A surface that sets carboxylates beside small hydrophobic patches poses a double problem: a binder must compensate the charges it strips of water while fitting the nonpolar groups between them. The site considered here, on an ArsR-family regulatory protein from Methanolobus halotolerans, is of this kind, and the binder is an antibody Fv. None of these binders has been made or assayed; all structures and binding effects are predictions.

Target sequence: MLQLKPGGETLKNKSLMEVLFESEVRTESLILLKEKSKDMRTLSTQLGVQEQTLSPHLKLLQDYHLIGNHSDTYELTTIGMLLVEKFASLIDILDKAESRETMQVIQVTAKCLLQE

Starting design: VH: QVQLQESGPGLVKPSETLSLTCTVSGGSIKRPRRKWGWIRQPPGKGLEWIGSIAYGGVTDYNPSLKSRVTISVDTSKNQFSLKMNSMTAADTAVYYCARASYGLLDSDSDSLSWAFDYWGQGTLVTVSS VL: QSALTQPPSVSGAPGQRVAISCTGSSAIIGDEDGFHWYQQLPRTAPKLLIYGNGKRPSGVPDRFSGSQSGTSASLVITGLQPEDEADYFCQSWDDSDYRAVFGTGTKVTVL

Folding the sequences together gives this model.
């Protein structure tokens, strides 16, 4: 999980792969933002999760510069868009196949693809 | 493929509680962009949405039924359930479970919309004295 | 509170075109999610026929088409066939409360 610095400040110690794929909420948020920018309420509704559950995930995506926030509207950054474009078709295929281990398969496959 | 199957008693006495379970196979119930719903249809009549439960446990209910309806999920059994208190003859209907999914119907991002894409076969529940 | 009104029945001869209207009773019918249509053959569960802004799931013939404008939607069946005799329901989501609203239903009869 997160580690704290002396003085209580949160350390950034997750790998990019963990940020992208550890939580289905984060992965699916990125996919939804590929369509267009969206506010918190819209993302919450489309994901089917409460805003207080979603908020820390969006903050983590922001901290890793995958999304930006302008006037409470979230959008993919250039890097976020490039990453989602590499994974969106794989996630869609696995989702349609209803794989029980979708997140584990995505993590392994994406690790191989991103190391190109 | 995803399949849904309703199970529970077909006969309920007036004032008693209906309990139905929907078993989901061919896919995990614990996924974002999914809502798991209960819809009923009185004989010869139209469809009435009862309520739904989403990832993370968020429930929404038909306001006319909300006071006596509870929808819950059991992820370990890949099931979701309907509990409806104080049944009357007016509650006699075929009860369907169904999945609503956002953006599942093709790979084009412009096709994102909530539709009930998988339905159970339905189970008739008769309320009689 | 929200309601979707459909004609109780429509009919047509084989090969003809029929249209089924679906009209919202308030401005709270959401336009982001669109209107969905379900076909219910006798004694069977409903089946998704049209979703969103007139899209067809795989396996649905192209003689079925949907359109929407404002708080209204229309399902059109061209080249009507005997197996199209069924009940048809529109459905949308109420944006304010995230509740599914089904139409009153239309019986299509093939003459």
């Amino acid at each position: 999980m997160l580690q704290l610095k002396p003085g209580g400040e949160t350390l950034k110690n997750k790998s990019l792969m963990e940020v992208l794929f550890e939580s289905e909420v984060r992965t699916e948020s990125l996919i939804l933002l590929k369509e267009k920018s969206k506010d918190m309420r819209t993302l919450s509704t489309q994901l089917g999760v409460q805003e207080q559950t979603l908020s820390p995930h969006l903050k983590l995506l922001q901290d890793y510069h995958l999304i930006g926030n302008h006037s409470d509207t979230y959008e993919l950054t250039t890097i976020g868009m490039l990453l989602v474009e590499k994974f969106a078709s794989l996630i869609d295929i696995l989702d349609k196949a209803e794989s029980r281990e979708t997140m584990q398969v995505i993590q392994v496959t994406a690790k191989c693809l991103l190391q190109e | 493929q995803v399949q849904l199957q309703e199970s529970g008693p077909g006969l309920v006495k007036p004032s008693e509680t209906l309990s139905l379970t929907c078993t989901v196979s061919g896919g995990s119930i614990k996924r974002p962009r999914r809502k798991w719903g209960w819809i009923r249809q009185p004989p010869g009549k139209g469809l009435e949405w009862i309520g739904s439960i989403a990832y993370g446990g968020v429930t929404d209910y038909n306001p006319s039924l909300k006071s006596r309806v509870t929808i819950s999920v059991d992820t370990s059994k890949n099931q979701f359930s309907l509990k409806m208190n104080s049944m009357t003859a007016a509650d006699t209907a075929v009860y369907y479970c169904a999945r609503a999914s956002y953006g599942l119907l093709d790979s084009d991002s412009d096709s994102l919309s909530w539709a009930f894409d998988y339905w159970g076969q339905g189970t008739l529940v008769t309320v009689s004295s | 509170q929200s309601a979707l009104t459909q004609p109780p029945s429509v009919s047509g001869a084989p090969g003809q075109r029929v249209a089924i209207s679906c009209t919202g009773s308030s401005a709270i019918i959401g336009d982001e999610d669109g209107f969905h249509w379900y076909q219910q053959l006798p004694r069977t569960a409903p089946k998704l026929l049209i979703y969103g802004n007139g899209k067809r799931p795989s396996g649905v013939p192209d003689r079925f088409s949907g359109s929407q404008s404002g708080t209204s939607a229309s399902l059109v069946i061209t080249g009507l066939q005997p197996e199209d005799e069924a009940d048809y329901f529109c459905q949308s989501w109420d944006d304010s409360d995230y509740r599914a609203v089904f139409g009153t239903g239309t019986k299509v009869t093939v003459l």

Numbering runs sequentially along each chain. Antibody residues are marked heavy or light, and unmarked residues belong to the target. Initially, heavy R31, R33 and R34 in CDR-H1, together with heavy R99, form salt bridges across the target's E24, E28, D95 and E98, while CDR-H2 lies against its loop from G48 to Q50. Each step mutates the working design, the best found up to that point.

The first step changes Y to W at heavy position 102 and D to P at heavy 106, both in CDR-H3. The design ranks far lower. The tyrosine rested against L32 and hydrogen-bonded to Q46, while the aspartate only grazed D92 and K96. No reliable pose emerges for the mutant, so neither the bulkier ring nor the stiffer backbone can be singled out.

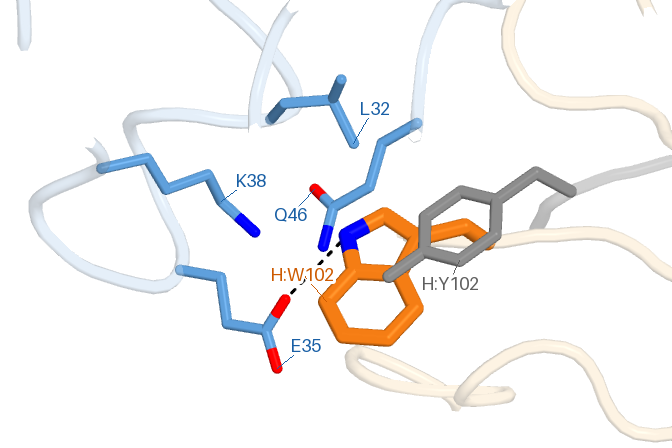
Heavy Y to W at 102 near target L32, E35, K38 and Q46, with the old side chain gray, the new orange and target residues blue. Only one of the repeated predictions is pictured each time, with dashes for its possible hydrogen bonds; a bond that most other predictions lack is treated as absent in the text.

Next come V to T at heavy 58, R to K at heavy 99 and Y to F at light 98. The predicted effect is negative. The original residues respectively touched Q50, paired with E98 and hydrogen-bonded to T45. Phenylalanine lacks the hydroxyl for that bond and lysine has less reach than arginine, but the mutant's placement is too uncertain to confirm either explanation.

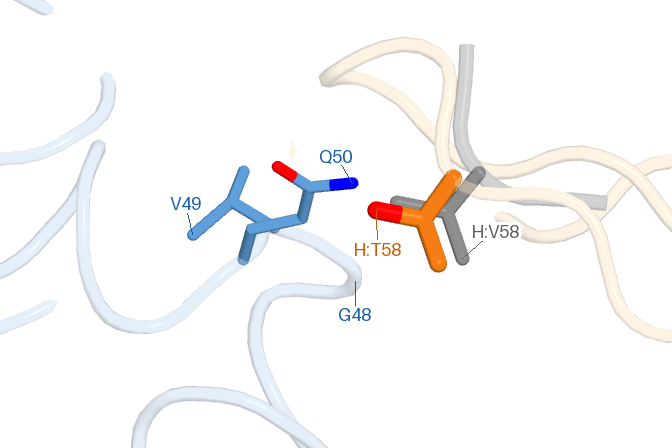
Heavy V to T at 58 beside target G48, V49 and Q50.

The third step combines P to V at heavy 32, A to I at heavy 54 and V to Q at heavy 58. The modelled interaction gets much stronger. Heavy V32 keeps the proline's contacts with E24 and E28, adds V25, L47 and V49, and forms a backbone hydrogen bond to E24, plausibly through the amide hydrogen that proline lacks. Heavy I54 extends beyond G48 to V49, and heavy Q58 adds a hydrogen bond to Q50. Better hydrophobic coverage and polar pairing probably share the credit, and all three mutations enter the working design.

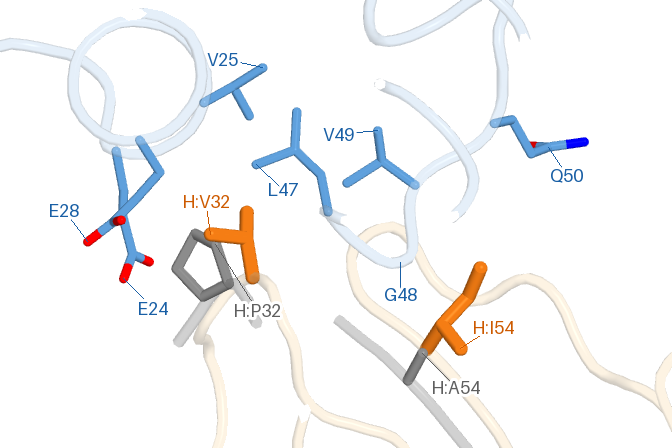
Heavy P to V at 32 and A to I at 54, with target E24, V25, E28 and L47 to Q50.

Changing I to L at heavy 54, S to N at heavy 109 and Y to S at light 98 is predicted to diminish binding. Leucine retains G48 but loses V49, as does heavy V32. The other two positions were making little or no contact, which suggests that the branching of the side chain at heavy 54 matters.

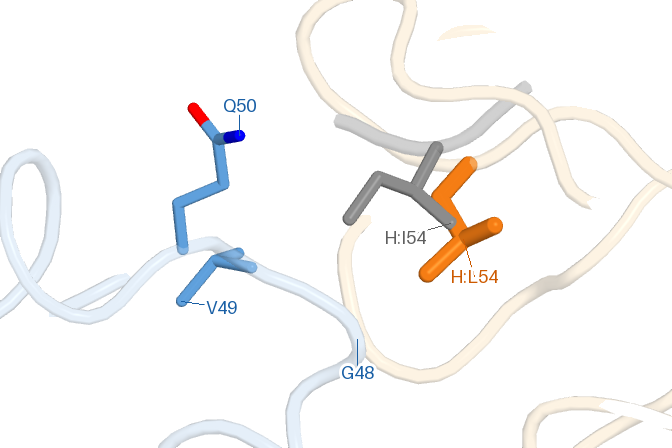
Heavy I to L at 54 against target G48, V49 and Q50.

With Q to S at heavy 58 and S to A at heavy 109, the ranking is essentially unchanged. Serine preserves the hydrogen bond to Q50, and alanine merely brushes E35. A shorter polar side chain appears adequate at heavy 58, though the working design keeps glutamine.

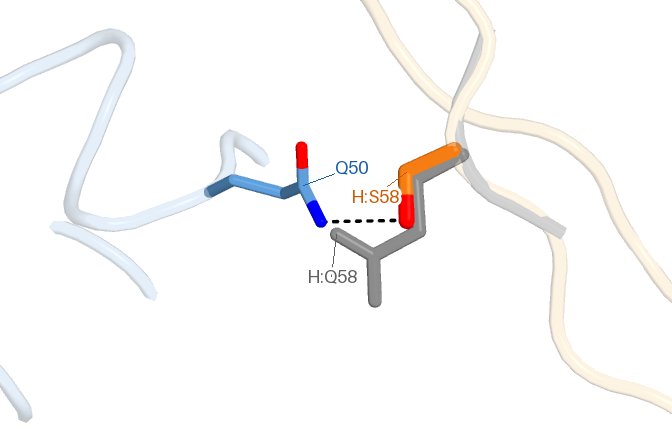
Heavy Q to S at 58 next to target Q50.

The sixth step introduces Y to N at heavy 102 and D to R at heavy 108, and the result scores above the working design. The tyrosine leaned on and hydrogen-bonded to Q46; the smaller asparagine bonds to that residue's backbone. Heavy R33 also trades side-chain contact with L47 for L32. Heavy 108 has no persistent partner before or after, although a positive charge may suit this acidic surface. Both mutations are retained.

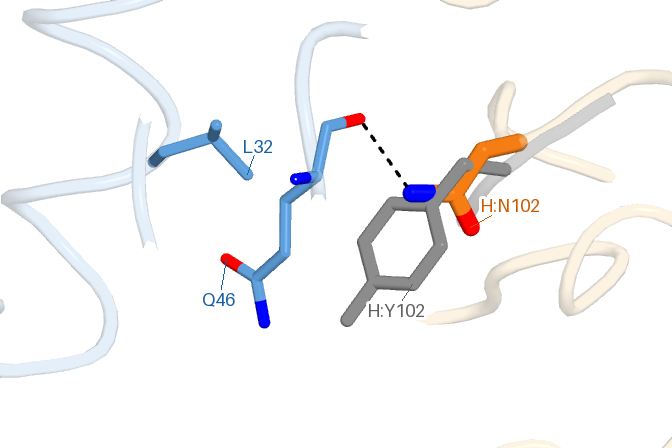
Heavy Y to N at 102 with target L32 and Q46.

For I to F at heavy 54 with S to A at heavy 107, the predicted effect is strongly negative. Phenylalanine reaches V49 but leaves G48, while heavy V32 loses V49 and heavy Y55 loses both V25 and V49. The serine had only a marginal contact with K96, so the likelier cause is a ring that crowds its neighbours off the hydrophobic patch.

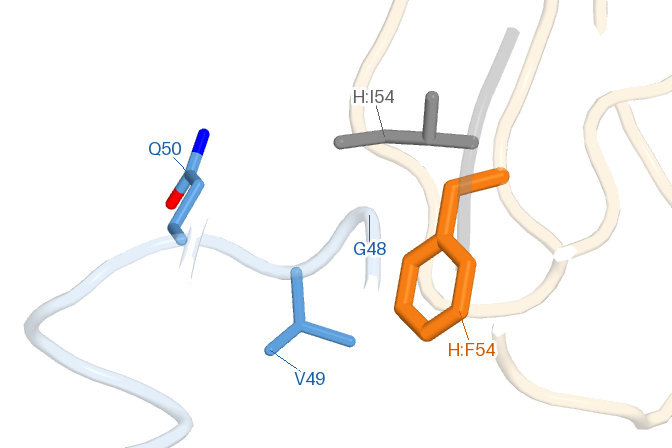
Heavy I to F at 54 beside target G48, V49 and Q50.

The eighth step, G to L at heavy 26 and L to P at heavy 105, leaves the design ranked about level. Both positions stay peripheral, the former near E98 and the latter near K96 and now D92 and D95. Heavy R108 gains salt bridges to E28 and D95 without evident net benefit, and neither mutation is kept.

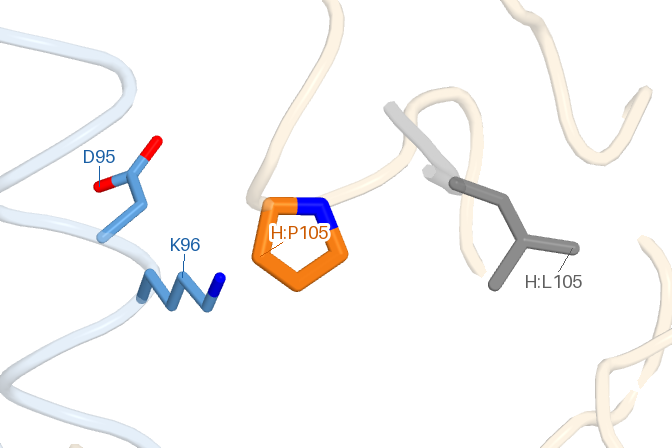
Heavy L to P at 105 near target D95 and K96, with the old binder superimposed on the new pose.

A design with I to V at heavy 54, Y to F at heavy 55 and R to F at heavy 108 scores far below the working design. Valine loses V49 and scarcely reaches G48. Heavy F55 holds V49 but gives up the tyrosine's contacts with V25 and T53. Heavy F108 finds I31 and A88, yet this apparently cannot offset the thinner CDR-H2 contact or the lost positive charge.

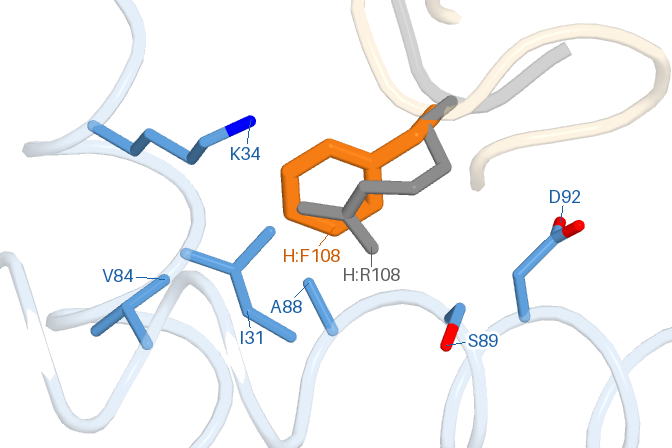
Heavy R to F at 108 amid target I31, K34, V84, A88, S89 and D92.

The tenth step makes S to A at heavy 28 and R to E at heavy 33, and the modelled interaction gets weaker. The serine barely reached E98, but the arginine paired with E28 and lay against L32. Glutamate keeps the backbone hydrogen bond to L47 while placing like charge near E28. New salt bridges from heavy R108 to E28 and D95 may cushion the loss.

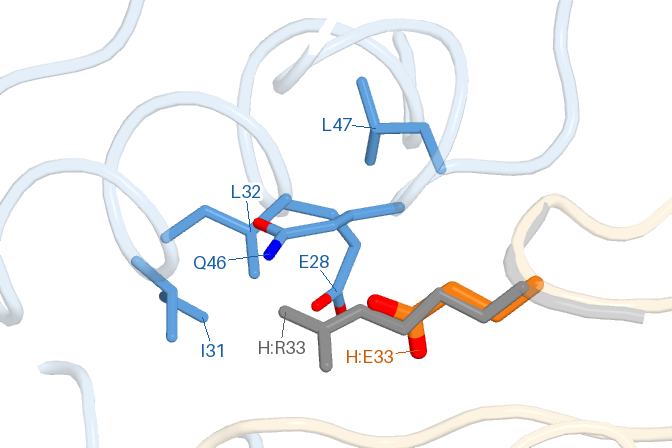
Heavy R to E at 33 with target E28, I31, L32, Q46 and L47.

Pairing R to S at heavy 33 with D to S at heavy 106 is predicted to diminish binding sharply. The pose moves, and heavy S33 bonds to the backbones of Q46 and L47 but loses E28 and L32. Heavy 106, previously unengaged, just skims E35. These contacts seem a poor substitute for the salt bridge.

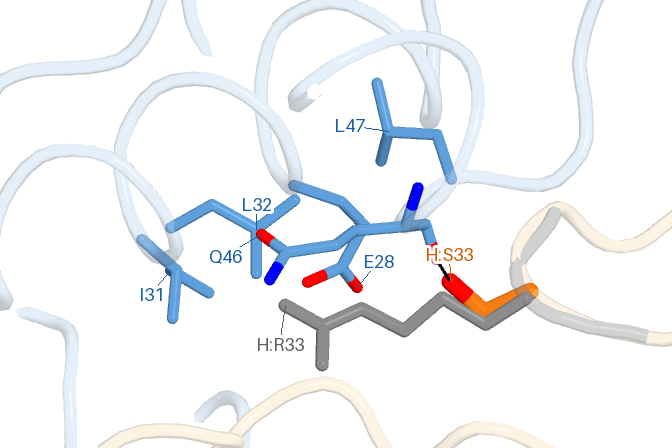
Heavy R to S at 33 among target E28, I31, L32, Q46 and L47.

When R to A at heavy 33 accompanies R to N at heavy 108, the design ranks much lower. Alanine retains only the backbone bond to L47, and heavy 108 remains without a stable partner. The lost E28 salt bridge is the visible change, though removing both positive charges may compound it.

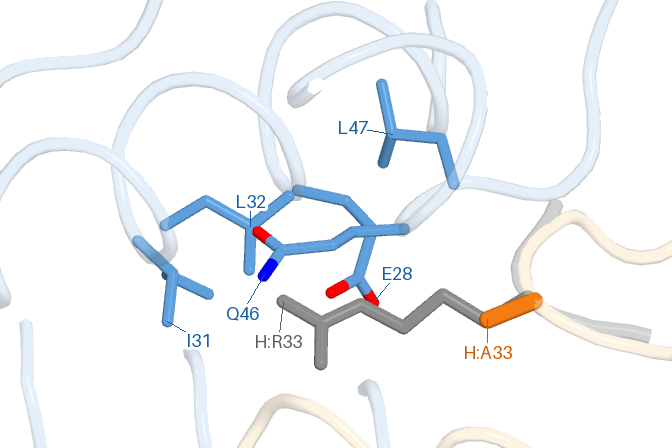
Heavy R to A at 33 facing target E28, I31, L32, Q46 and L47.

The thirteenth step joins R to S at heavy 33 with D to W at heavy 106. The predicted effect is large and negative. The mutant has no dependable pose to inspect. Since the aspartate had no regular contact, the removal of the arginine that engaged E28 and L32 is the natural suspect, although tryptophan's bulk could contribute.

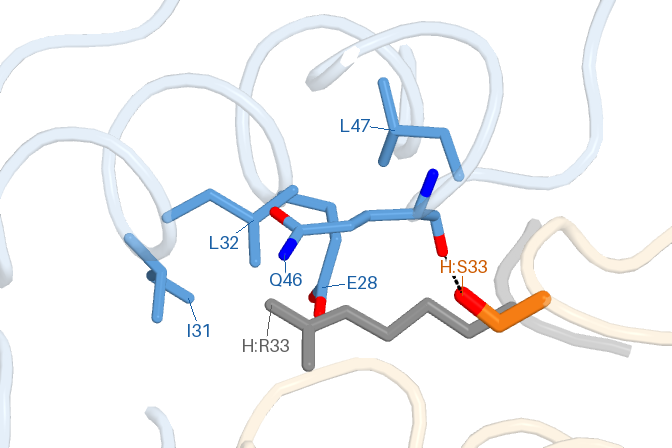
Heavy R to S at 33 alongside target E28, I31, L32, Q46 and L47.

Mutating A to P at heavy 115 and R to P at light 99 is predicted to boost binding. Neither position holds the target before or after, so the effect is presumably indirect, perhaps through restraint of the CDR3 loops. In the shifted pose, heavy R33 gains a salt bridge to D95 and exchanges L32 for L47, and heavy L104 meets E28, while heavy I54 leaves G48 and heavy W114 leaves L47. Both prolines join the working design.

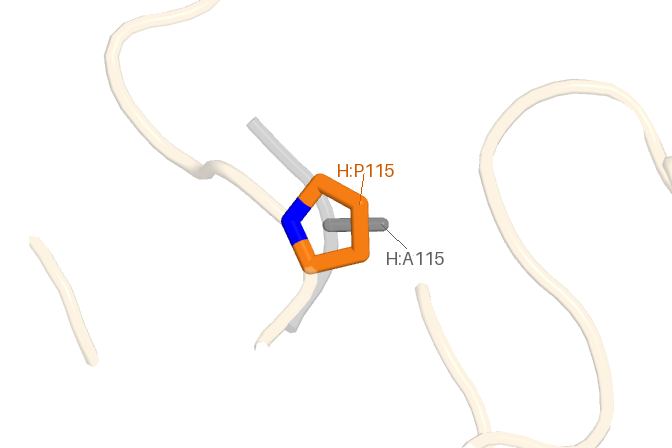
Heavy A to P at 115, with no target residue near enough to draw.

The fifteenth step changes Y to E at heavy 55, L to V at heavy 105 and L to T at heavy 112. The modelled interaction becomes far weaker. Glutamate abandons V25, V49 and T53, and valine loses I31 and D92, although threonine keeps T45. As the pose shifts, heavy L104 loses E28 and I31, and heavy R34 loses D95. Salt bridges gained by heavy R31 and R108 seem unable to replace the lost hydrophobic contact.

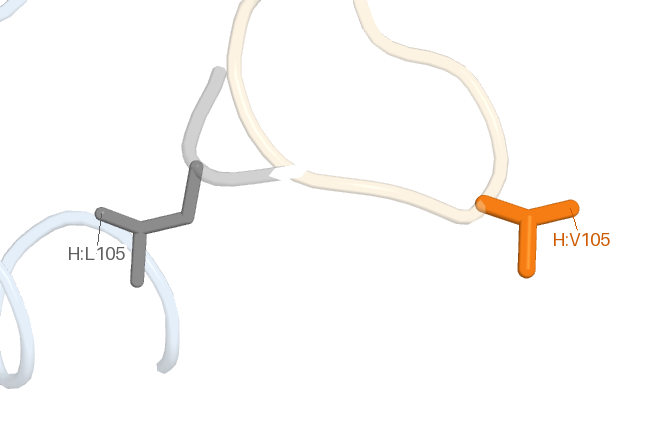
Heavy L to V at 105, with the old binder overlaid on the new pose and no target residue within drawing range.

The best design overall carries the mutations of steps three, six and fourteen. It ranks far higher than the start and has a confidently predicted interface.

Final design: VH: QVQLQESGPGLVKPSETLSLTCTVSGGSIKRVRRKWGWIRQPPGKGLEWIGSIIYGGQTDYNPSLKSRVTISVDTSKNQFSLKMNSMTAADTAVYYCARASNGLLDSRSDSLSWPFDYWGQGTLVTVSS VL: QSALTQPPSVSGAPGQRVAISCTGSSAIIGDEDGFHWYQQLPRTAPKLLIYGNGKRPSGVPDRFSGSQSGTSASLVITGLQPEDEADYFCQSWDDSDYPAVFGTGTKVTVL

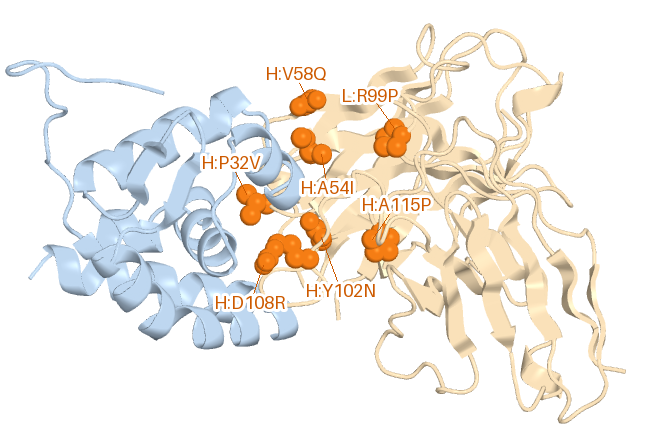
The final complex, with the target pale blue, the binder pale orange and the mutated side chains as orange spheres.

The predictions favor arginines at heavy 31, 33, 34 and 99, facing the target's E24, E28, D95 and E98. The evidence is strongest at heavy 33, where every replacement accompanies a lower rank. Around V25 and V49 they favor closely fitted side chains: valine at heavy 32, isoleucine at heavy 54 and tyrosine at heavy 55. Polar groups suit the neighbouring glutamines, with glutamine or serine at heavy 58 for Q50 and asparagine at heavy 102 for the Q46 backbone. In the final model, heavy L104 and L105 cover I31, heavy R108 pairs with E35, and prolines at heavy 115 and light 99 may support the loops.

The changes to avoid, on these predictions, are acidic or small residues at heavy 33, leucine, valine or phenylalanine at heavy 54, loss of the tyrosine at heavy 55, and possibly tryptophan at heavy 102. Because mutations always came in groups, each preference remains an inference, but together they point to positive charge over the acidic residues and a precise hydrophobic fit beside them.